# Nanobody edits against a bacterial ferredoxin-like subunit

The target was the delta subunit of a bacterial 2-oxoglutarate/2-oxoacid ferredoxin oxidoreductase, a ferredoxin-like 4Fe-4S binding protein.

Target sequence: MTRQVKRWKVPQGHVYVSDDICKGCGFCIEYCPRNVLAPAKRFNVKGYHPPEVVDADACVMCGFCELVCPDFAIWTEKQTSSGGDEPGEAAHHQNTEDPKTR

Starting nanobody (VHH): QVQLVESGGGMVQPGGSLRLSCAASGFTGDTIFESWVRRAPGKGPEWVSTIDVNTGQTYYADSVKGRFTISRDNAKNTLYLQMNSLKPEDTALYYCARLSYDRRTGKRSKHWGQGTQVTVSS

Co-folded model of the target and the binder:
Amino acid sequence: MTRQVKRWKVPQGHVYVSDDICKGCGFCIEYCPRNVLAPAKRFNVKGYHPPEVVDADACVMCGFCELVCPDFAIWTEKQTSSGGDEPGEAAHHQNTEDPKTR
Amino acid sequence: QVQLVESGGGMVQPGGSLRLSCAASGFTGDTIFESWVRRAPGKGPEWVSTIDVNTGQTYYADSVKGRFTISRDNAKNTLYLQMNSLKPEDTALYYCARLSYDRRTGKRSKHWGQGTQVTVSS
């Protein structure tokens, strides 16, 4: 089964969400300092609403959504200077080997 | 083993300054971002600042712009936060965090320090 990764363009790159590993905790939405995110209307395979970008122009690429996500379901990547040919939308999955990340 | 160790916290009067340090050791992968995050008593985590390690670009929460400066010494693998014009509202446990990329596995990973306490009171 192919994992479904959603991608949104923001001013300096992209925001990615891996829908099916999200457990709907809402931390990325609540703690986003720019209010970029909201719960999607869709459900993932576990019955949760994953986050989606609702105000792309507000994103400043701070990375905080990735830092607070306990599931590594959301992350950001900067756009390369050559434009839309970036390698990052499906190549990155988090590794949870660090138990200190809470 | 990888480790982030914060230091430089303490007690200071309003209007004072502190400089936090975060020494990193044991990392073998590339660093993407480093950040400062704080947690005040009874509150959730609040993002403070991020530095993009490759470009040097810095980002700040509105509540700290003009007062705090994030910087990094690449040779020492150490992140800093210079905090000026401190206010009681800045009282919190300050954590550093690192987002890393392992070229061998293609995986991203995140690490947090233990935190250093900053208390601003008269």

The site comprised helical target residues, including Tyr31, Phe64, Glu66 and Leu67, loops bearing Val60 to Gly63, Cys69 and Phe72, and a strand from Trp75 to Lys78. The binder's framework residues Val37, Pro45, Trp47 and Trp112 covered the hydrophobic patch around target Phe64 and Leu67.

Every structure and binding outcome here was computed rather than measured. Numbering is sequential along each chain, not by an antibody scheme. Each candidate was built from and compared with the working design, the best so far.

## Thr50 to Tyr

Binder Thr50, in CDR2, lay against target Cys62 and hydrogen-bonded to its backbone. Tyrosine there was predicted to weaken binding greatly, and the edit was dropped. No reliable complex emerged. The ring was probably too large and could not place its hydroxyl where threonine's had been.

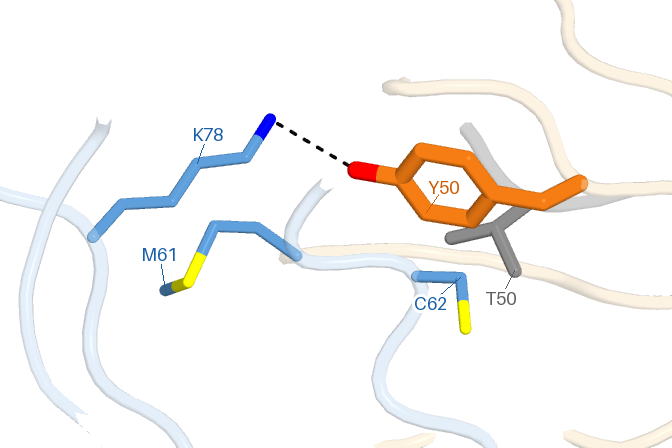
Binder Thr50 to Tyr, with the old side chain gray, the new one orange and target Met61, Cys62 and Lys78 blue. In every panel, a dashed line is a polar contact in that particular model; the description keeps to bonds found in a majority of the models.

## Tyr101 to Asn, Arg108 to Tyr, Lys110 to Tyr

In the binder's CDR3, Tyr101 grazed target His92, and Arg108 formed a salt bridge with target Glu66. Binder Lys110 rested on target Leu67 and Phe72 while hydrogen-bonding to the backbone of Glu66, Leu67 and Cys69. Predicted binding weakened sharply, so the set was discarded. The binder could not be placed with confidence, perhaps because two cations facing a carboxylate and backbone carbonyls were gone.

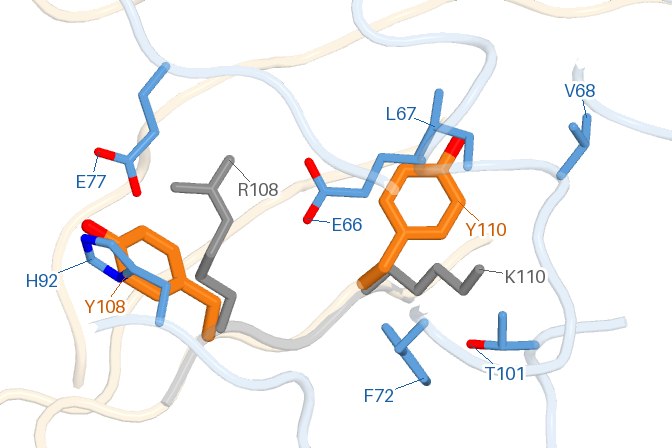
Binder Lys110 to Tyr and Arg108 to Tyr, laid onto the earlier pose near target Glu66, Leu67 and Phe72.

## Thr50 to Val, Leu99 to His, Tyr101 to Ile

Binder Thr50 bonded to the backbone of target Cys62, while in CDR3 Leu99 leaned on target Glu66 and Tyr101 brushed target His92. Together the edits were predicted to weaken binding severely and were not kept. The pose was uncertain. Valine lacks threonine's hydroxyl and histidine is more polar than leucine, so either could have contributed.

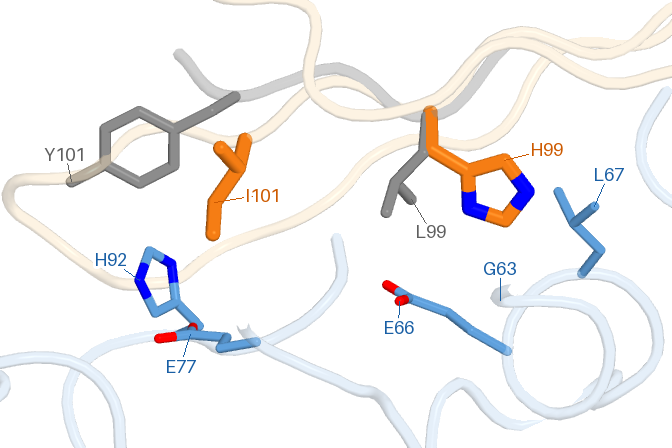
Binder Leu99 to His and Tyr101 to Ile, laid onto the earlier pose near target Glu66, Leu67 and His92.

## Asp52 to Ser, Leu99 to Gly, Arg108 to Gly

Binder Asp52, in CDR2, touched target Lys78, and binder Leu99 and Arg108 both met target Glu66. Modelled binding was far weaker, and the working design stayed. No dependable pose was found. The glycines removed the side chains facing Glu66 and may also have loosened CDR3.

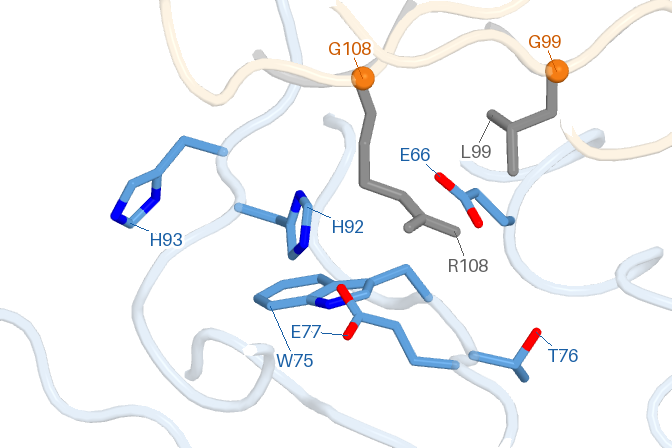
Binder Arg108 to Gly and Leu99 to Gly, laid onto the earlier pose near target Glu66, Trp75 and Glu77.

## Ala97 to Ile

Binder Ala97 sat at the base of CDR3 against target Leu67. Isoleucine was predicted to weaken binding greatly and was rejected. Its contacts could not be assigned reliably, but a branched side chain probably overfilled a space suited to a methyl group.

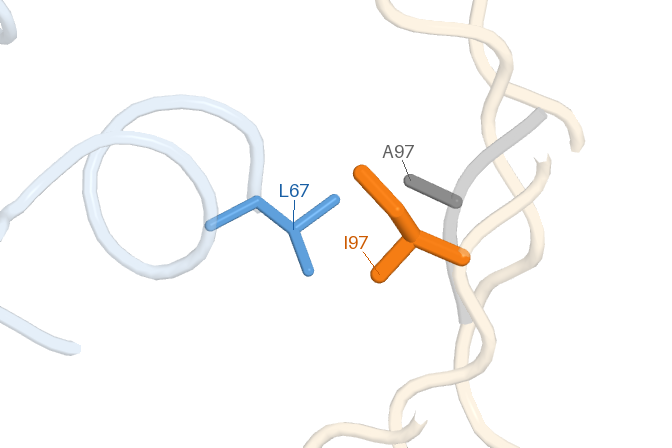
Binder Ala97 to Ile beside target Leu67.

## Asp52 to Thr

This edit removed the charge from binder Asp52, which lay against target Lys78. Predicted binding was essentially unchanged, and aspartate stayed. Threonine only skimmed the lysine, suggesting that the original contact contributed little in this design.

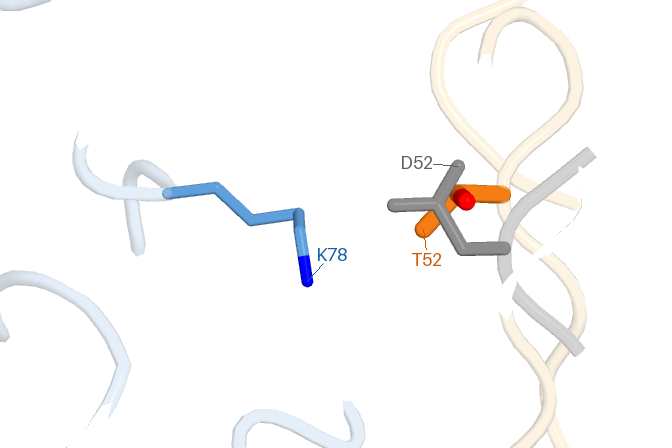
Binder Asp52 to Thr beside target Lys78.

## Lys107 to His, Arg108 to Ser, His111 to Arg

In the binder's CDR3, Lys107 grazed target Asn95, Arg108 paired with target Glu66, and His111 had no lasting partner. A large weakening of binding was predicted, and the candidate was set aside. It gave no trustworthy pose. Loss of the arginine's salt bridge was a plausible cause, though not an isolated one.

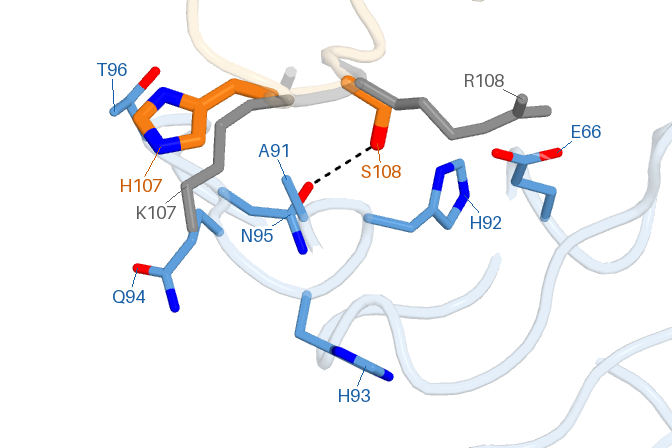
Binder Arg108 to Ser and Lys107 to His near target Glu66, His92 and Asn95.

## Phe33 to Gln

Binder Phe33, in CDR1, made no consistent contact with the target. Glutamine was predicted to strengthen binding greatly, and this candidate became the working design. Gln33 hydrogen-bonded to the backbone of target Cys62, and binder Leu99 gained contact with target Leu67. A flexible amide probably suited the loop's exposed backbone better than a phenyl ring did.

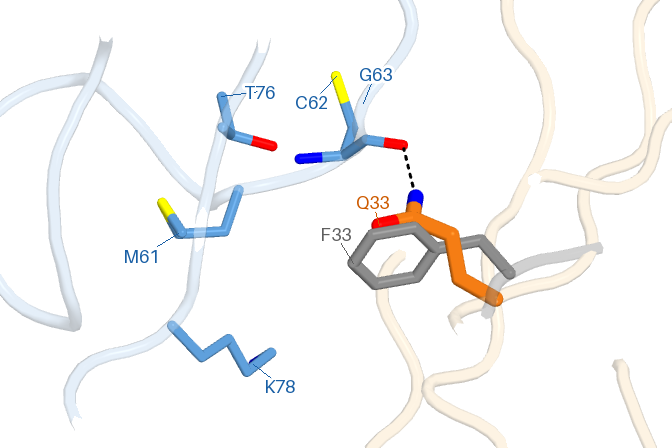
Binder Phe33 to Gln near target Met61, Cys62 and Gly63.

## Leu99 to Lys

Binder Leu99 now rested against target Glu66 and Leu67. With lysine, predicted binding weakened sharply, so leucine was retained. Lys99 kept those contacts and added a salt bridge to Glu66, while binder Gln57 gained a hydrogen bond to target Lys78. However, binder Gln33 and Arg108 lost their bonds to the target backbone at Cys62 and Thr76, respectively. Accommodating the charge apparently cost more than the new pairing returned.

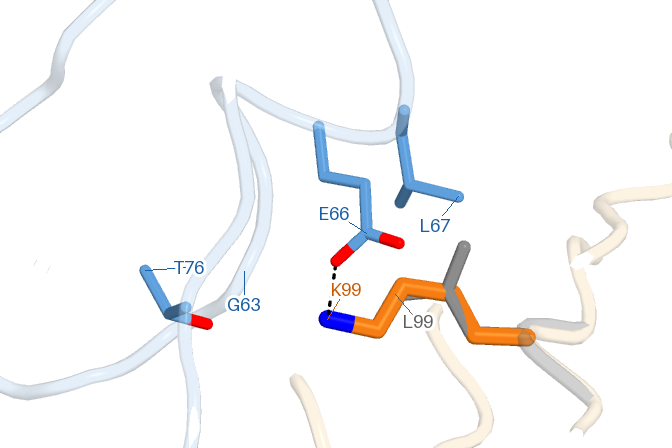
Binder Leu99 to Lys, with the old binder laid onto the new pose, near target Glu66, Leu67 and Thr76.

## Lys107 to His

In the working design, binder Lys107 lay against target His92. Histidine made little difference to predicted binding and was not adopted. It had no steady partner, so the contact with the target's tail seemed dispensable. This also pointed to the other edits in the earlier candidate containing His107 as the likelier cause of that result.

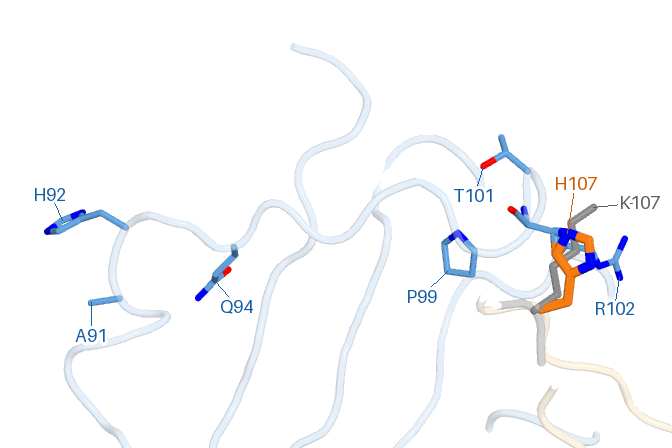
Binder Lys107 to His near target Ala91, His92 and Gln94.

## Gly106 to Pro

Binder Gly106, in CDR3, lightly touched target Ala91 and His92. The edit was predicted to weaken binding, and glycine stayed. Proline made the same faint contacts, which left the result unexplained. Its ring may have restricted a backbone shape that glycine allowed.

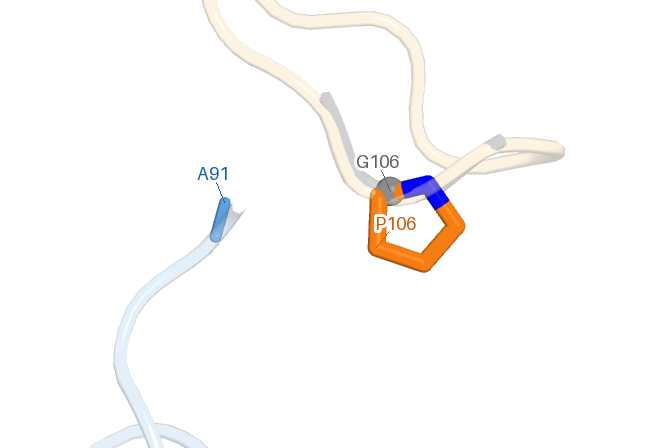
Binder Gly106 to Pro beside target Ala91.

## Leu99 to Tyr, Lys107 to Gln, Ser109 to Gln

Within the binder's CDR3, Leu99 contacted target Glu66 and Leu67, Lys107 met target His92, and Ser109 had no persistent contact. Computed binding was much weaker, and the edits were discarded. The binder's placement was unreliable. Crowding by tyrosine in leucine's space was one possible cause, although the glutamines could not be excluded.

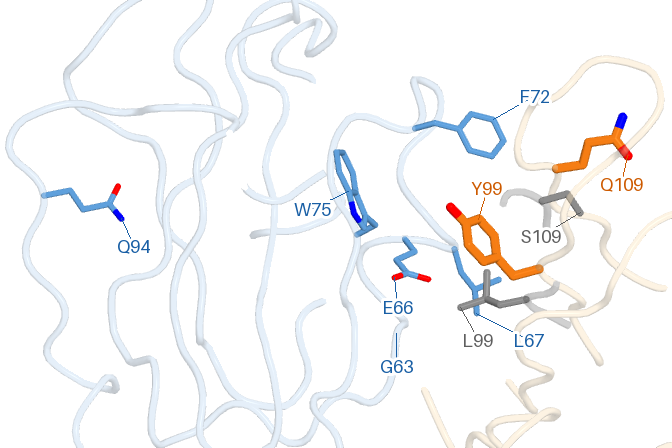
Binder Leu99 to Tyr and Ser109 to Gln near target Glu66, Leu67 and Phe72.

## Ser35 to Leu, Leu99 to His, Lys110 to Leu

Binder Ser35, in CDR1, brushed target Cys62 and Leu67, and binder Leu99 sat on target Glu66 and Leu67. Binder Lys110 held its starting contacts, and its backbone also bonded to target Thr96. This combination was predicted to weaken binding severely and went no further. No credible pose resulted. Leucine could not replace lysine's side-chain hydrogen bonds, and the other edits may have disturbed packing around target Leu67.

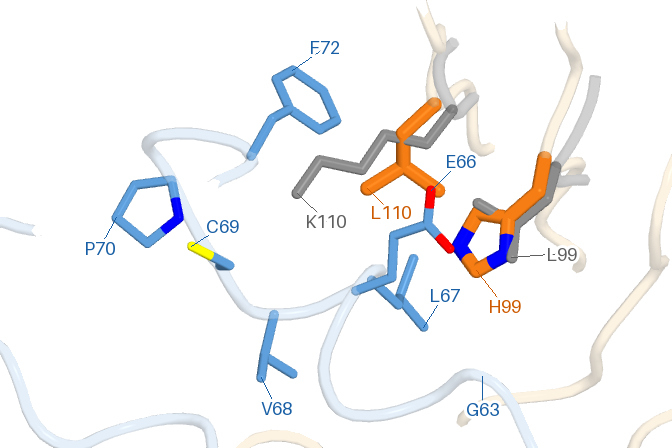
Binder Lys110 to Leu and Leu99 to His near target Glu66, Leu67, Cys69 and Phe72.

## Thr31 to Tyr, Thr55 to Asp, Tyr59 to Leu

Binder Thr31 in CDR1 and Thr55 in CDR2 had no stable target contacts. Binder Tyr59, also in CDR2, hydrogen-bonded to target Gln12 and Lys78 and lay against Gln12 and Val60. The edits were predicted to strengthen binding, and all entered the working design.

Binder Asp55 formed a salt bridge with target Lys78, and binder Gln57 gained a hydrogen bond to it. Binder Leu59 settled against target Val60 and Cys62. The binder's Tyr31 found no steady partner, and its Gln33 lost the bond to target Cys62. Charge pairing and hydrophobic fit may both have helped, but their shares could not be separated.

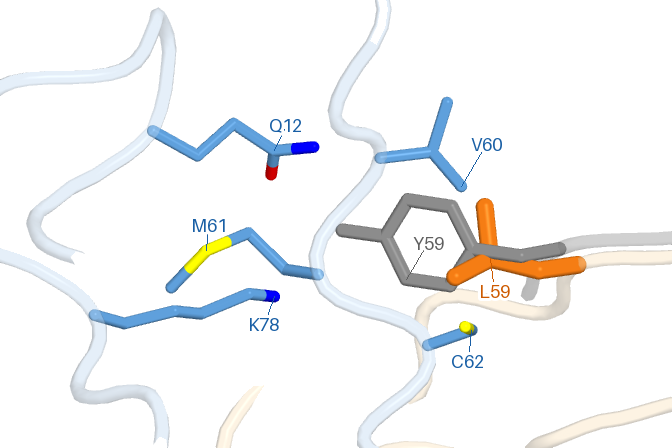
Binder Tyr59 to Leu near target Gln12, Val60, Cys62 and Lys78.

## Ser109 to Phe

Binder Ser109 now made glancing contact with target Phe72. Predicted binding held about level with phenylalanine, so serine remained. The new ring found no regular partner, probably because it pointed away from the target.

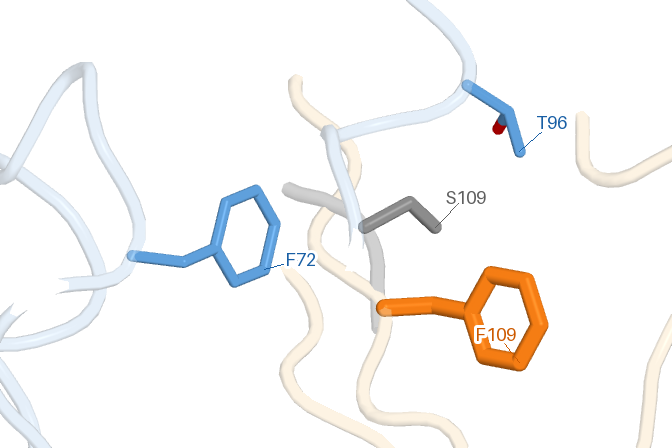
Binder Ser109 to Phe near target Phe72 and Thr96.

## Asp52 to Arg, Leu59 to Thr, Arg108 to Leu

Binder Asp52 now formed a salt bridge with target Lys78, and binder Leu59 covered target Val60 and Cys62. Binder Arg108 paired with target Glu66 and Glu77, lay on Trp75 and bonded to the backbone of Thr76. Binding was predicted to weaken greatly, and the working design stood. The complex could not be modelled confidently. Charge reversal beside Lys78, reduced packing and loss of the arginine's network could each have contributed.

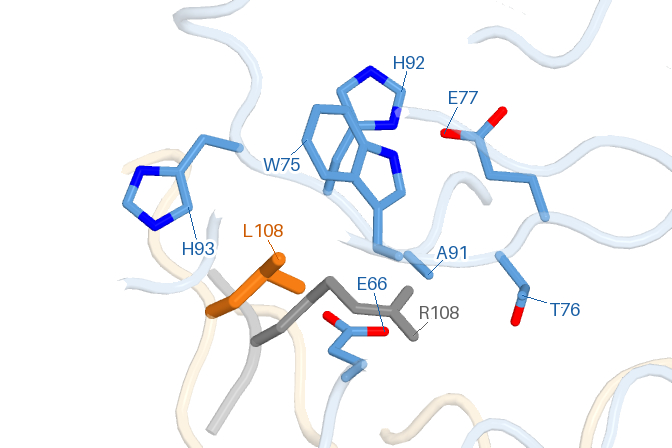
Binder Arg108 to Leu near target Glu66, Trp75, Thr76 and Glu77.

## Phe33 to Gln with Thr31 to Tyr, Thr55 to Asp and Tyr59 to Leu

The best design carried these edits and was predicted to bind far more strongly than the start, with a confidently modelled interface.

Final sequence: QVQLVESGGGMVQPGGSLRLSCAASGFTGDYIQESWVRRAPGKGPEWVSTIDVNDGQTLYADSVKGRFTISRDNAKNTLYLQMNSLKPEDTALYYCARLSYDRRTGKRSKHWGQGTQVTVSS

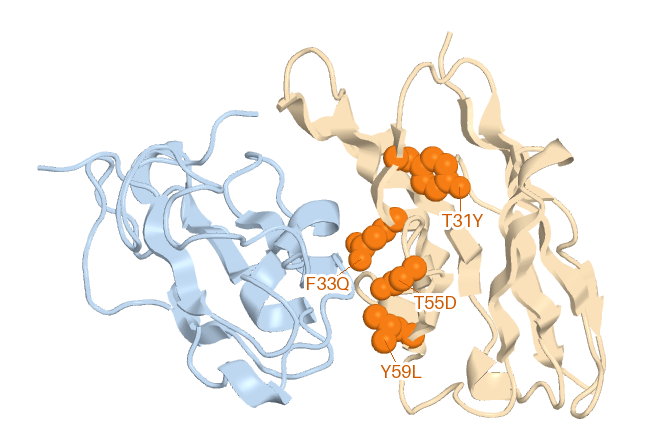
The whole final complex, with the target pale blue, the binder pale orange and side chains that differ from the start as orange spheres.

Along the target's loop backbone, the predictions favored modestly sized hydrogen-bonding side chains: binder Thr50 reached target Cys62, and binder Gln33 ended up bonded to target Met61. The hydrophobic patch was covered by the binder's unedited Val37, Pro45, Trp47 and Trp112, together with a small Ala97 and an aliphatic Leu99. Binder Leu59 extended that nonpolar surface to target Val60.

The favored design also matched the surrounding charges. Binder Asp52 and Asp55, supported by Gln57, faced target Lys78. Binder Arg108 spanned target Glu66 and Glu77, and binder Lys110 bonded to the target backbone at Glu66 and Cys69. Every candidate that replaced either cation had much weaker predicted binding, although each carried other edits too.

The predictions argued against bulk at binder positions 50 and 97, lysine at 99 and proline at 106, and, less directly, against other replacements of Leu99. They favored adding polar contacts where a side chain had been idle while preserving the close fit around target Cys62, Glu66 and Leu67.